User: The target is peptidyl-tRNA hydrolase, the enzyme that frees tRNA from unfinished peptides, and the binder is a 76-residue minibinder.

Target sequence: MVLVARKDLKLSAGKLAVQCAHAATSCTLVATRNEKRLFERWKNNGARKICLQVDNLQSLQVIAGQAQSANLITHIVKDAGHTEIPPGTVTVLGIGPGPRRSIDAIVRELKPY

Starting binder: SILSDFLNMSPDELEKFWDDMDKNDGKGLTDEELRDMADELEEKGFTFENLEDMSDETRYIAIFEALVAAYFYFNS

Predicted starting complex, target first:
């Protein structure tokens, strides 16, 4: 599973962690319903999550479109609208769990967060 | 416990939990509550290395990552 966060938003530590946890939760819920074998493999291999960065919303949307076209599980998290950023701001994209090669083909060039 | 309450949440309650945490910029738990949750997670097999030496960013990410993993481990 890969989590793609917008670096341009400069999220605080707590907010980044919540946004990433939310994306991971939503993606994993879909996997438990629709991709049970992929979910079990991912869970049994340590439920690993990797946080990567993009520079802006447009780059995040390109990655999301590529993941959707590859028929991968995706989920976009939007901010609930408290203090740091406007409500409804797209913050994190979750991809997977899914085939490692398929995910790597999309996110290979992204930097770690 | 906070961990026990979290592990018993329905999927809808879980989504609301993260939304509520987001409304407080991820600071809906005190430092004591985070430490208690980390201790309970370790008791259940989710080990942390040098949690007190971590930066705030690394500590929040590590605990919340383990929390998500624990939820799906015990509810699947």
């Amino acid at each position: 599973m890969v989590l793609v966060a917008r670096k341009d938003l400069k999220l605080s530590a707590g907010k980044l962690a919540v946004q990433c946890a939310h994306a991971a939760t939503s993606c994993t819920l879909v996997a438990t319903r629709n991709e049970k074998r992929l979910f079990e493999r991912w869970k049994n291999n340590g439920a690993r999550k990797i946080c990567l960065q993009v520079d802006n919303l447009q780059s995040l949307q390109v990655i999301a479109g590529q993941a959707q076209s590859a028929n991968l599980i995706t989920h976009i998290v939007k901010d609930a609208g408290h203090t740091e950023i406007p409500p409804g701001t797209v913050t994190v994209l979750g991809i997977g769990p899914g085939p490692r090669r398929s995910i790597d083909a999309i996110v290979r060039e992204l930097k770690p967060y | 416990s906070i961990l026990s309450d979290f592990l018993n949440m329905s999927p809808d309650e879980l989504e609301k939990f993260w939304d509520d945490m987001d409304k407080n910029d991820g600071k809906g738990l005190t430092d004591e509550e985070l430490r208690d949750m980390a201790d309970e997670l370790e008791e259940k097999g989710f080990t942390f290395e040098n949690l007190e030496d971590m930066s705030d960013e690394t500590r929040y990410i590590a605990i919340f990552e383990a929390l998500v993993a624990a939820y799906f481990y015990f509810n699947s």

Where does the binder sit?

Model: Its second and fourth helices lie along the target helix that runs from Ala13 to Thr32. The target's Phe39, Lys43, strand residue Lys49 and loop around His82 border the site. All structures and outcomes here are computed, with no measured affinity behind them.

User: What happens on changing the binder's aspartate 22 to valine?

Model: The variant is a poorer predicted binder. Asp22, in the second helix, forms a salt bridge with the target's Lys15 and hydrogen bonds to Gln19 and the Ala80 backbone, though it sits near the like-charged Asp79. Valine only rests against Val18, Gln19 and Asp79, and the binder's Asp25 loses its backbone bond to Lys15. A branched, nonpolar side chain seems to suit this polar corner badly. The starting design stays.

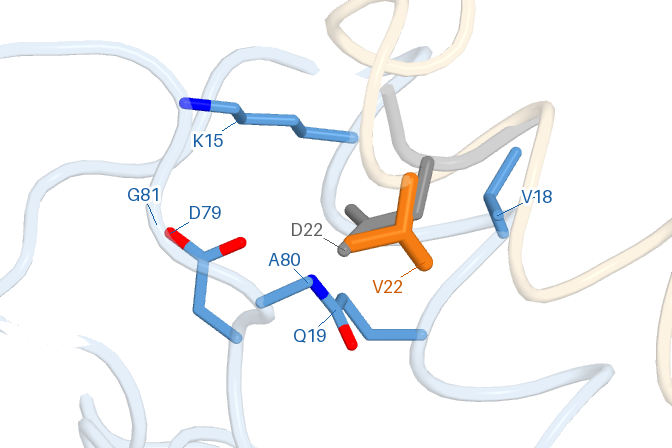
Aspartate 22 to valine near the target's Lys15, Gln19 and Asp79, with the old side chain gray, the new one orange and target residues blue. Only one of the repeated predictions is pictured each time, with dashes for its possible hydrogen bonds; only those that persist from model to model count as bonds in the text.

User: What about serine 4 to aspartate, aspartate 22 to alanine, glutamate 65 to serine and serine 76 to glutamine?

Model: This combination is favored by the calculation and becomes the best design so far. Ala22 gives up the salt bridge but keeps the backbone bond to the target's Lys15 and puts no charge beside Asp79. In the fourth helix, Ser65 hydrogen bonds to the target's Lys49, which glutamate merely leaned on. Terminal Gln76 still touches Phe39 but drops the bond to Lys43, while position 4 has no lasting contact either way. Less repulsion and better bonding may both help, but no replacement can be credited alone.

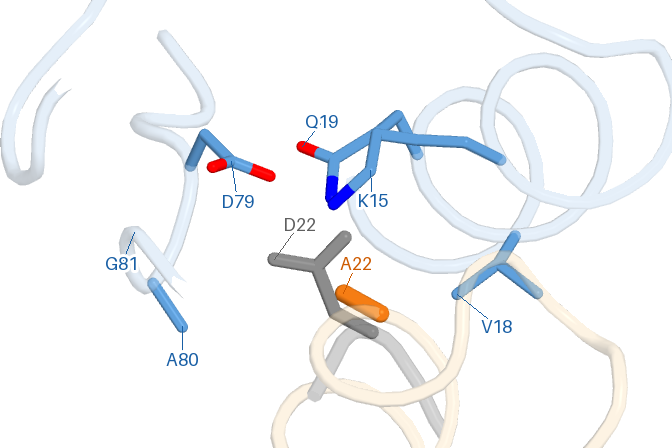
Aspartate 22 to alanine, with the target's Lys15, Gln19 and Asp79.

User: And leucine 14 to alanine, alanine 22 to valine, lysine 23 to glutamate and tyrosine 73 to leucine?

Model: The modelled interaction gets much weaker, so none is kept. In the second helix, Ala14 no longer reaches the target's Thr25. Val22 meets Val18 and Gln19 but loses the bond to Lys15, as does the binder's Asp25, echoing the earlier valine variant. Glu23 lets go of the target's His82, and Leu73 lacks tyrosine's hydroxyl for bonding to the Lys43 backbone. Several losses probably add up.

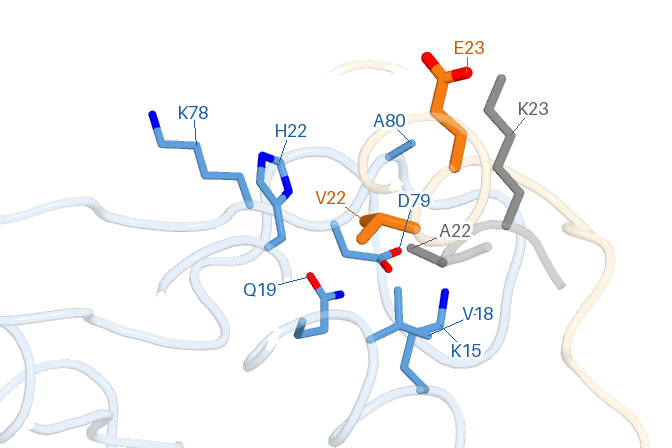
Alanine 22 to valine and lysine 23 to glutamate, with the target's Lys15, Val18, Gln19 and Ala80.

User: How does leucine 14 to aspartate fare?

Model: It is expected to be a far weaker binder and is dropped. Leu14 lies against the target's Thr25, whereas with aspartate the prediction finds no reliable placement for the binder. Losing a nonpolar contact and pushing a charge into its place is a plausible cause.

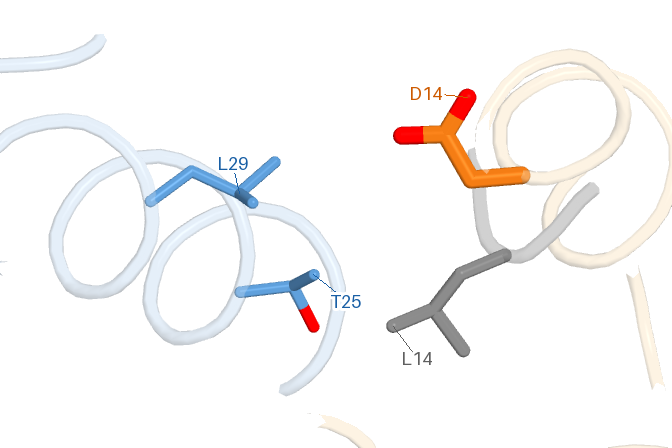
Leucine 14 to aspartate, beside the target's Thr25 and Leu29.

User: What of tyrosine 60 to arginine with alanine 69 to aspartate?

Model: The pair gives a better predicted binder, and both are carried forward. In the fourth helix, Asp69 forms a salt bridge with the target's Lys49, which alanine hardly reached. Arg60 only grazes Gly14 and Ala17, where tyrosine rested on Ala13 and Gly14. The binder's Asp25 gains a backbone bond to Ser12 and loses its salt bridge to Lys15, while Ser65 loses a backbone bond and Trp18 a contact with Val18. The new charge pair is the likeliest benefit, though it is not tested alone.

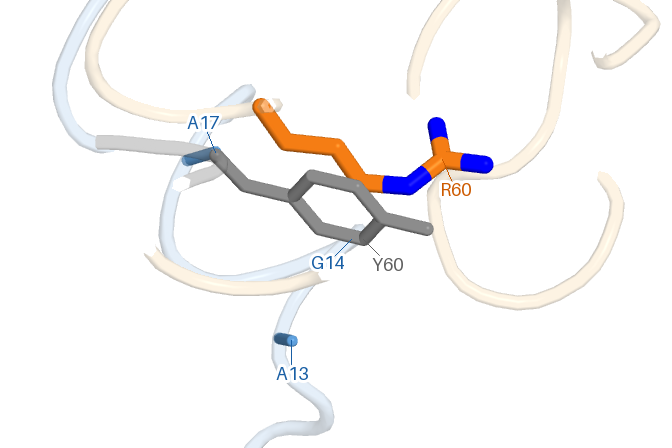
Tyrosine 60 to arginine, with the target's Ala13, Gly14 and Ala17.

User: Suppose we take glutamate 15 to leucine, aspartate 25 to lysine, phenylalanine 72 to tyrosine and tyrosine 73 to tryptophan?

Model: That set is strongly disfavored by the calculation and is not kept. Leu15 trades hydrogen bonds with the target's His22 and Ser26 for contact with Thr25. In the binder's loop, Lys25 touches Glu84 but abandons the bonds to Ser12 and Lys15. Tyr72 bonds to the Thr25 backbone yet loses Leu29 from phenylalanine's largely nonpolar patch, and Trp73 settles against Lys43. The new contacts apparently cannot repay the lost ones.

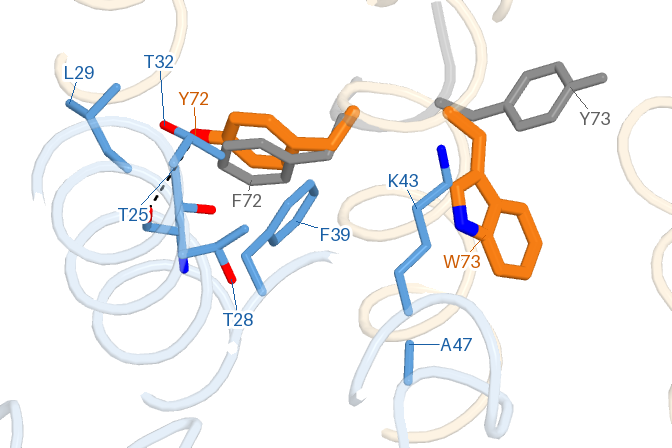
Phenylalanine 72 to tyrosine and tyrosine 73 to tryptophan, with the target's Thr25, Leu29, Phe39 and Lys43.

User: What does glutamate 15 to isoleucine do?

Model: The modelled interaction gets weaker, and glutamate stays. Isoleucine, in the second helix, touches the target's His22 and Thr25 but cannot replace the hydrogen bonds to His22 and Ser26. The binder's loop also shifts, with Lys23 moving from His82 to Ala80 and Asp25 trading its backbone bond to Ser12 for a salt bridge to Lys15. This spot seems to prefer a polar partner.

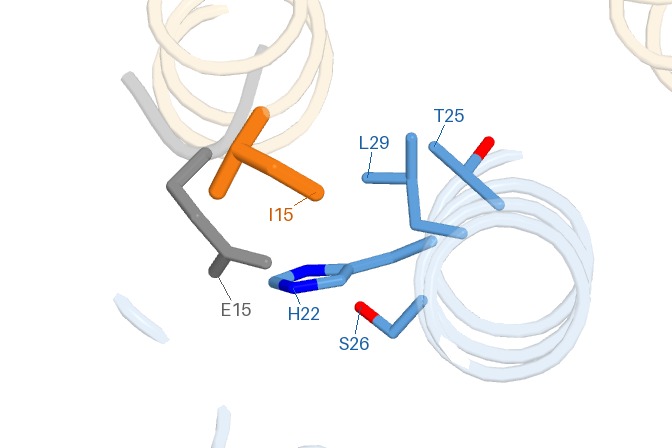
Glutamate 15 to isoleucine, with the target's His22, Thr25 and Ser26.

User: How about alanine 22 to proline with aspartate 69 to leucine?

Model: This is a much poorer predicted binder, and both are discarded. No dependable bound arrangement emerges, so the new contacts are unknown. Proline could distort the helix where Ala22 bonds to the target's Lys15, and leucine cannot form a salt bridge with Lys49. Either or both could be responsible.

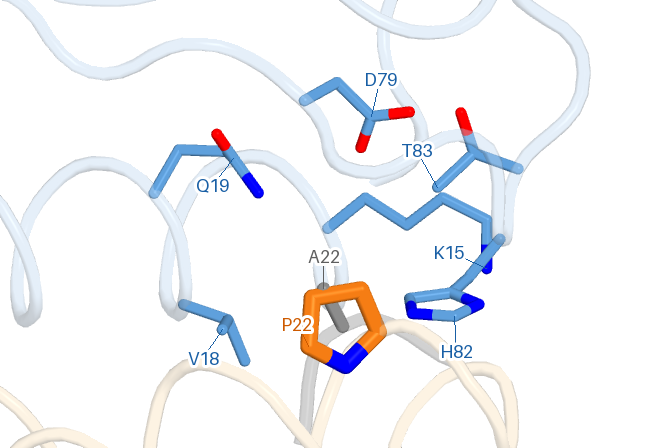
Alanine 22 to proline, near the target's Lys15, Val18 and Gln19.

User: And serine 65 to alanine?

Model: The variant is expected to be a weaker binder, so serine remains. Ser65 only brushes the target's Lys49 in this comparison, and alanine makes no lasting contact. The binder's Asp25 again swaps its backbone bond to Ser12 for the Lys15 salt bridge. The hydroxyl may help beside the lysine, but so light a contact explains little.

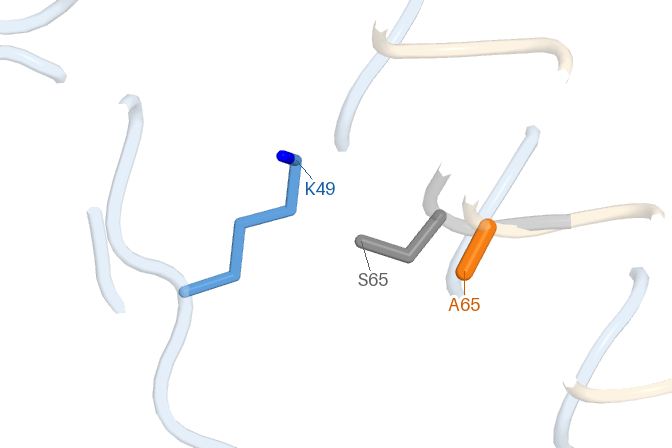
Serine 65 to alanine, beside the target's Lys49.

User: What follows from alanine 22 to aspartate, serine 65 to alanine, aspartate 69 to alanine and glutamine 76 to alanine?

Model: The calculation disfavors this heavily, leaving the best design so far unchanged. Asp22 regains its links to the target's Lys15 and Gln19, along with its closeness to the negative Asp79. Ala65 makes a backbone bond to Lys49, but Ala69 forfeits the salt bridge there. Ala76 touches Phe39 and Lys43. Removing both polar side chains near Lys49 may be costly, and restoring charge pairs with Lys15 does not rescue the variant.

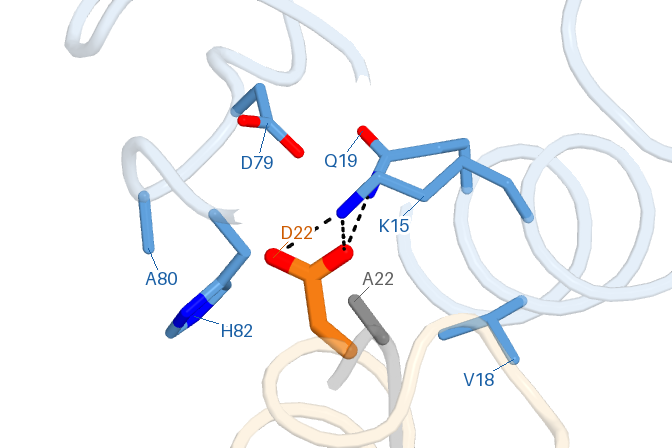
Alanine 22 to aspartate, with the target's Lys15, Gln19 and Asp79.

User: What about glycine 28 to alanine?

Model: It is a better predicted binder and becomes the best design so far. Neither residue at this binder loop position has a lasting contact with the target, so contacts do not explain the gain. Alanine is less flexible and might steady the loop that carries Asp25.

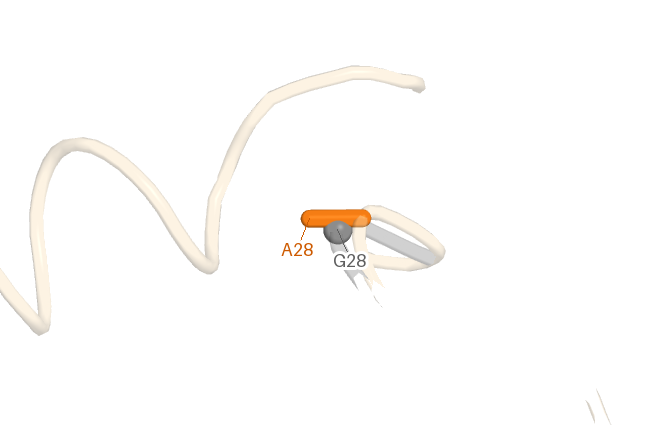
Glycine 28 to alanine, with no target residue near enough to draw.

User: And leucine 14 to histidine, lysine 23 to leucine, aspartate 56 to leucine and arginine 60 to glutamate?

Model: A far weaker binder is expected, and none is adopted. His14 keeps the target's Thr25 but loses Leu29, which leucine also covers in the best design so far. Leu23 moves from His82 to Ala80, and the binder's Asp25 loses its bonds to Ser12 and Lys15. Leu56 gives up a faint touch on Ala13, while Glu60 stays as peripheral as arginine. The losses at position 14 and in the loop look most relevant.

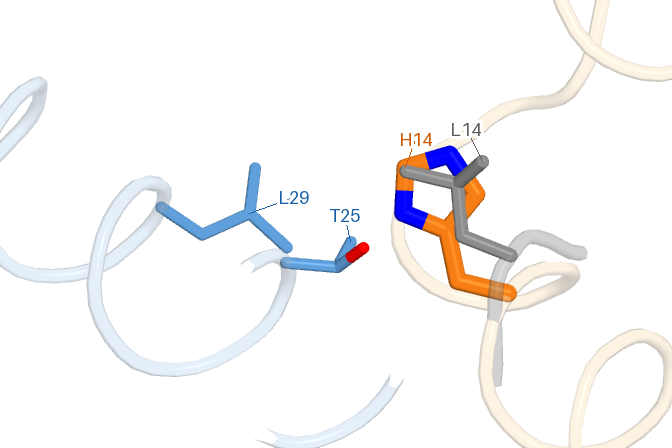
Leucine 14 to histidine, with the target's Thr25 and Leu29.

User: What does aspartate 12 to glutamate do?

Model: Predicted binding is essentially unchanged, and aspartate is retained. This second-helix position does not engage the target with either residue, and the replacement keeps the same charge.

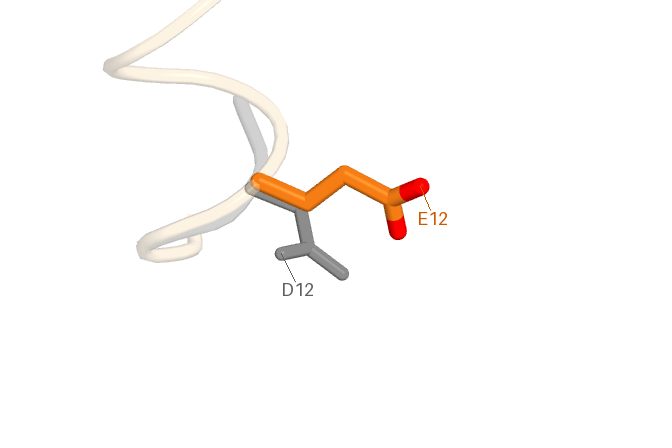
Aspartate 12 to glutamate, with no target residue close enough to show.

User: How do glutamate 57 to aspartate and phenylalanine 72 to glutamine fare?

Model: Together they are disfavored by the calculation and are left behind. The shorter Asp57 scarcely reaches the target's Ala13, where glutamate rested. Gln72 hydrogen bonds to Thr28 and Lys49 and touches Trp42, but leaves Thr25, Leu29, Thr32 and Phe39. Along the same helix, the binder's Ile61 and Phe64 lose Ala17, and Ser65 loses its bond to Lys49. The aromatic ring may help seat the whole helix, although the two replacements are not separated.

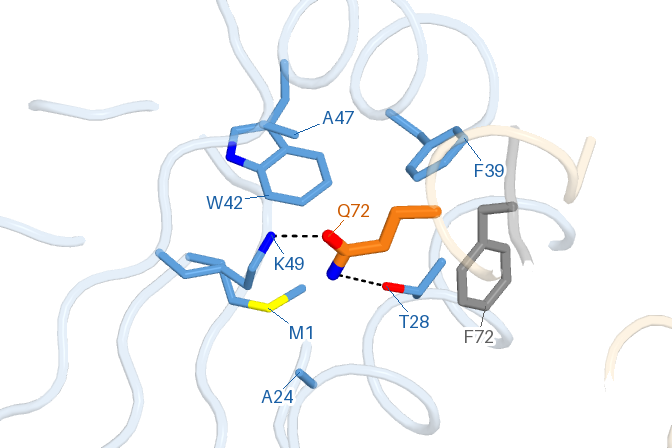
Phenylalanine 72 to glutamine, with the target's Thr28, Phe39, Trp42 and Lys49.

User: What about glutamate 15 to glutamine, aspartate 56 to proline, glutamate 57 to lysine and arginine 60 to tyrosine?

Model: The result is a poorer predicted binder and is not carried forward. Gln15 bonds to the target's His22 and Ser26, though it no longer lies against His22. Pro56 grazes Ala13 as aspartate did, Lys57 adds contact with Leu16 and a bond to the Tyr113 backbone, and Tyr60 rests on Ala13 and Gly14. The binder's Asp25 loses a bond to Ser12. With so much gained, contacts do not readily explain the decline.

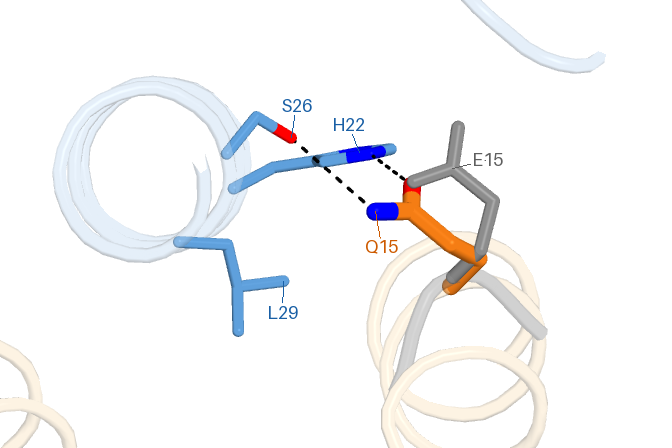
Glutamate 15 to glutamine, with the target's His22, Ser26 and Leu29.

User: And aspartate 19 to tyrosine with methionine 21 to tryptophan?

Model: The modelled interaction becomes far weaker, so neither is kept. In the second helix, Tyr19 rests on the target's Ala80, which aspartate hardly touched, and Trp21 meets Val18 as methionine did. The binder's Glu15 no longer lies against His22, and Asp25 loses its backbone bond to Ser12. The two large rings may disturb the fit, but the contacts only partly explain so large a drop.

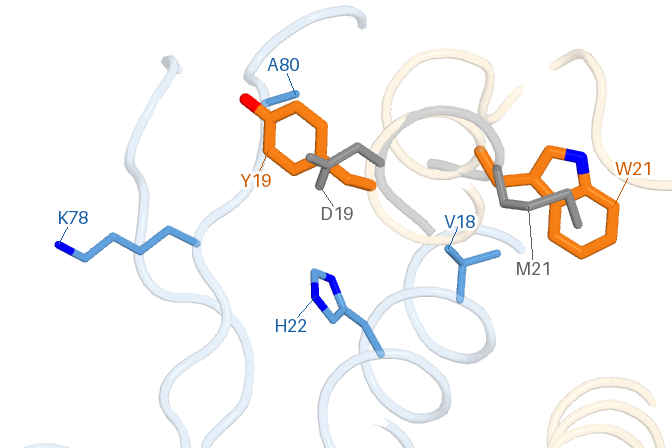
Aspartate 19 to tyrosine and methionine 21 to tryptophan, with the target's Val18, His22 and Ala80.

User: Which design comes out best overall?

Model: The one that adds Ala28 to the earlier Asp4, Ala22, Arg60, Ser65, Asp69 and Gln76. It is expected to be a much stronger binder than the start, and its interface is predicted with confidence.

Final sequence: SILDDFLNMSPDELEKFWDDMAKNDGKALTDEELRDMADELEEKGFTFENLEDMSDETRRIAIFSALVDAYFYFNQ

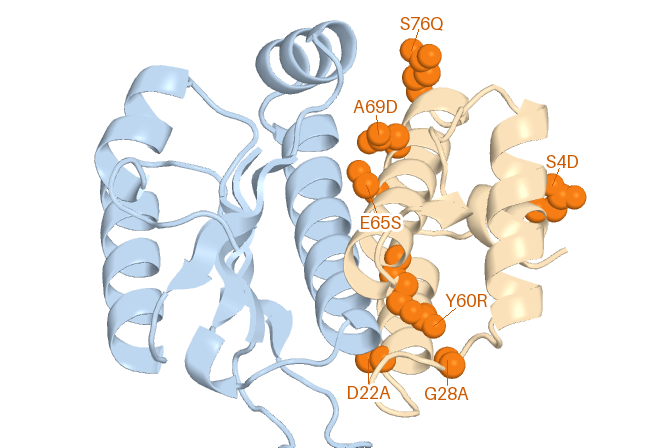
The final complex, with the target pale blue, the binder pale orange and side chains that differ from the start as orange spheres.

User: So what does this target want from a binder?

Model: The predictions favor nonpolar cover along the target helix: the binder's Leu14 on Thr25 and Leu29, and Phe72 across Thr25, Thr28, Leu29, Thr32 and Phe39. Trp18, Met21, Ile61, Phe64 and Val68 cover the stretch from Ala17 to Thr25, though their individual contributions are untested.

Around that core, they favor polar partners: the binder's Glu15 at His22, Ser65 and Asp69 at Lys49, and Asp25 bonding to Ser12 and the Lys15 backbone. Small alanine suits binder position 22, and alanine is preferred to glycine at 28.

They argue against aspartate at 14, valine at 22, isoleucine at 15 and alanine at 65. Proline at 22, polar groups at 72, large rings at 19 and 21 and removing the charge at 69 also look unpromising, though that evidence comes only from combined replacements.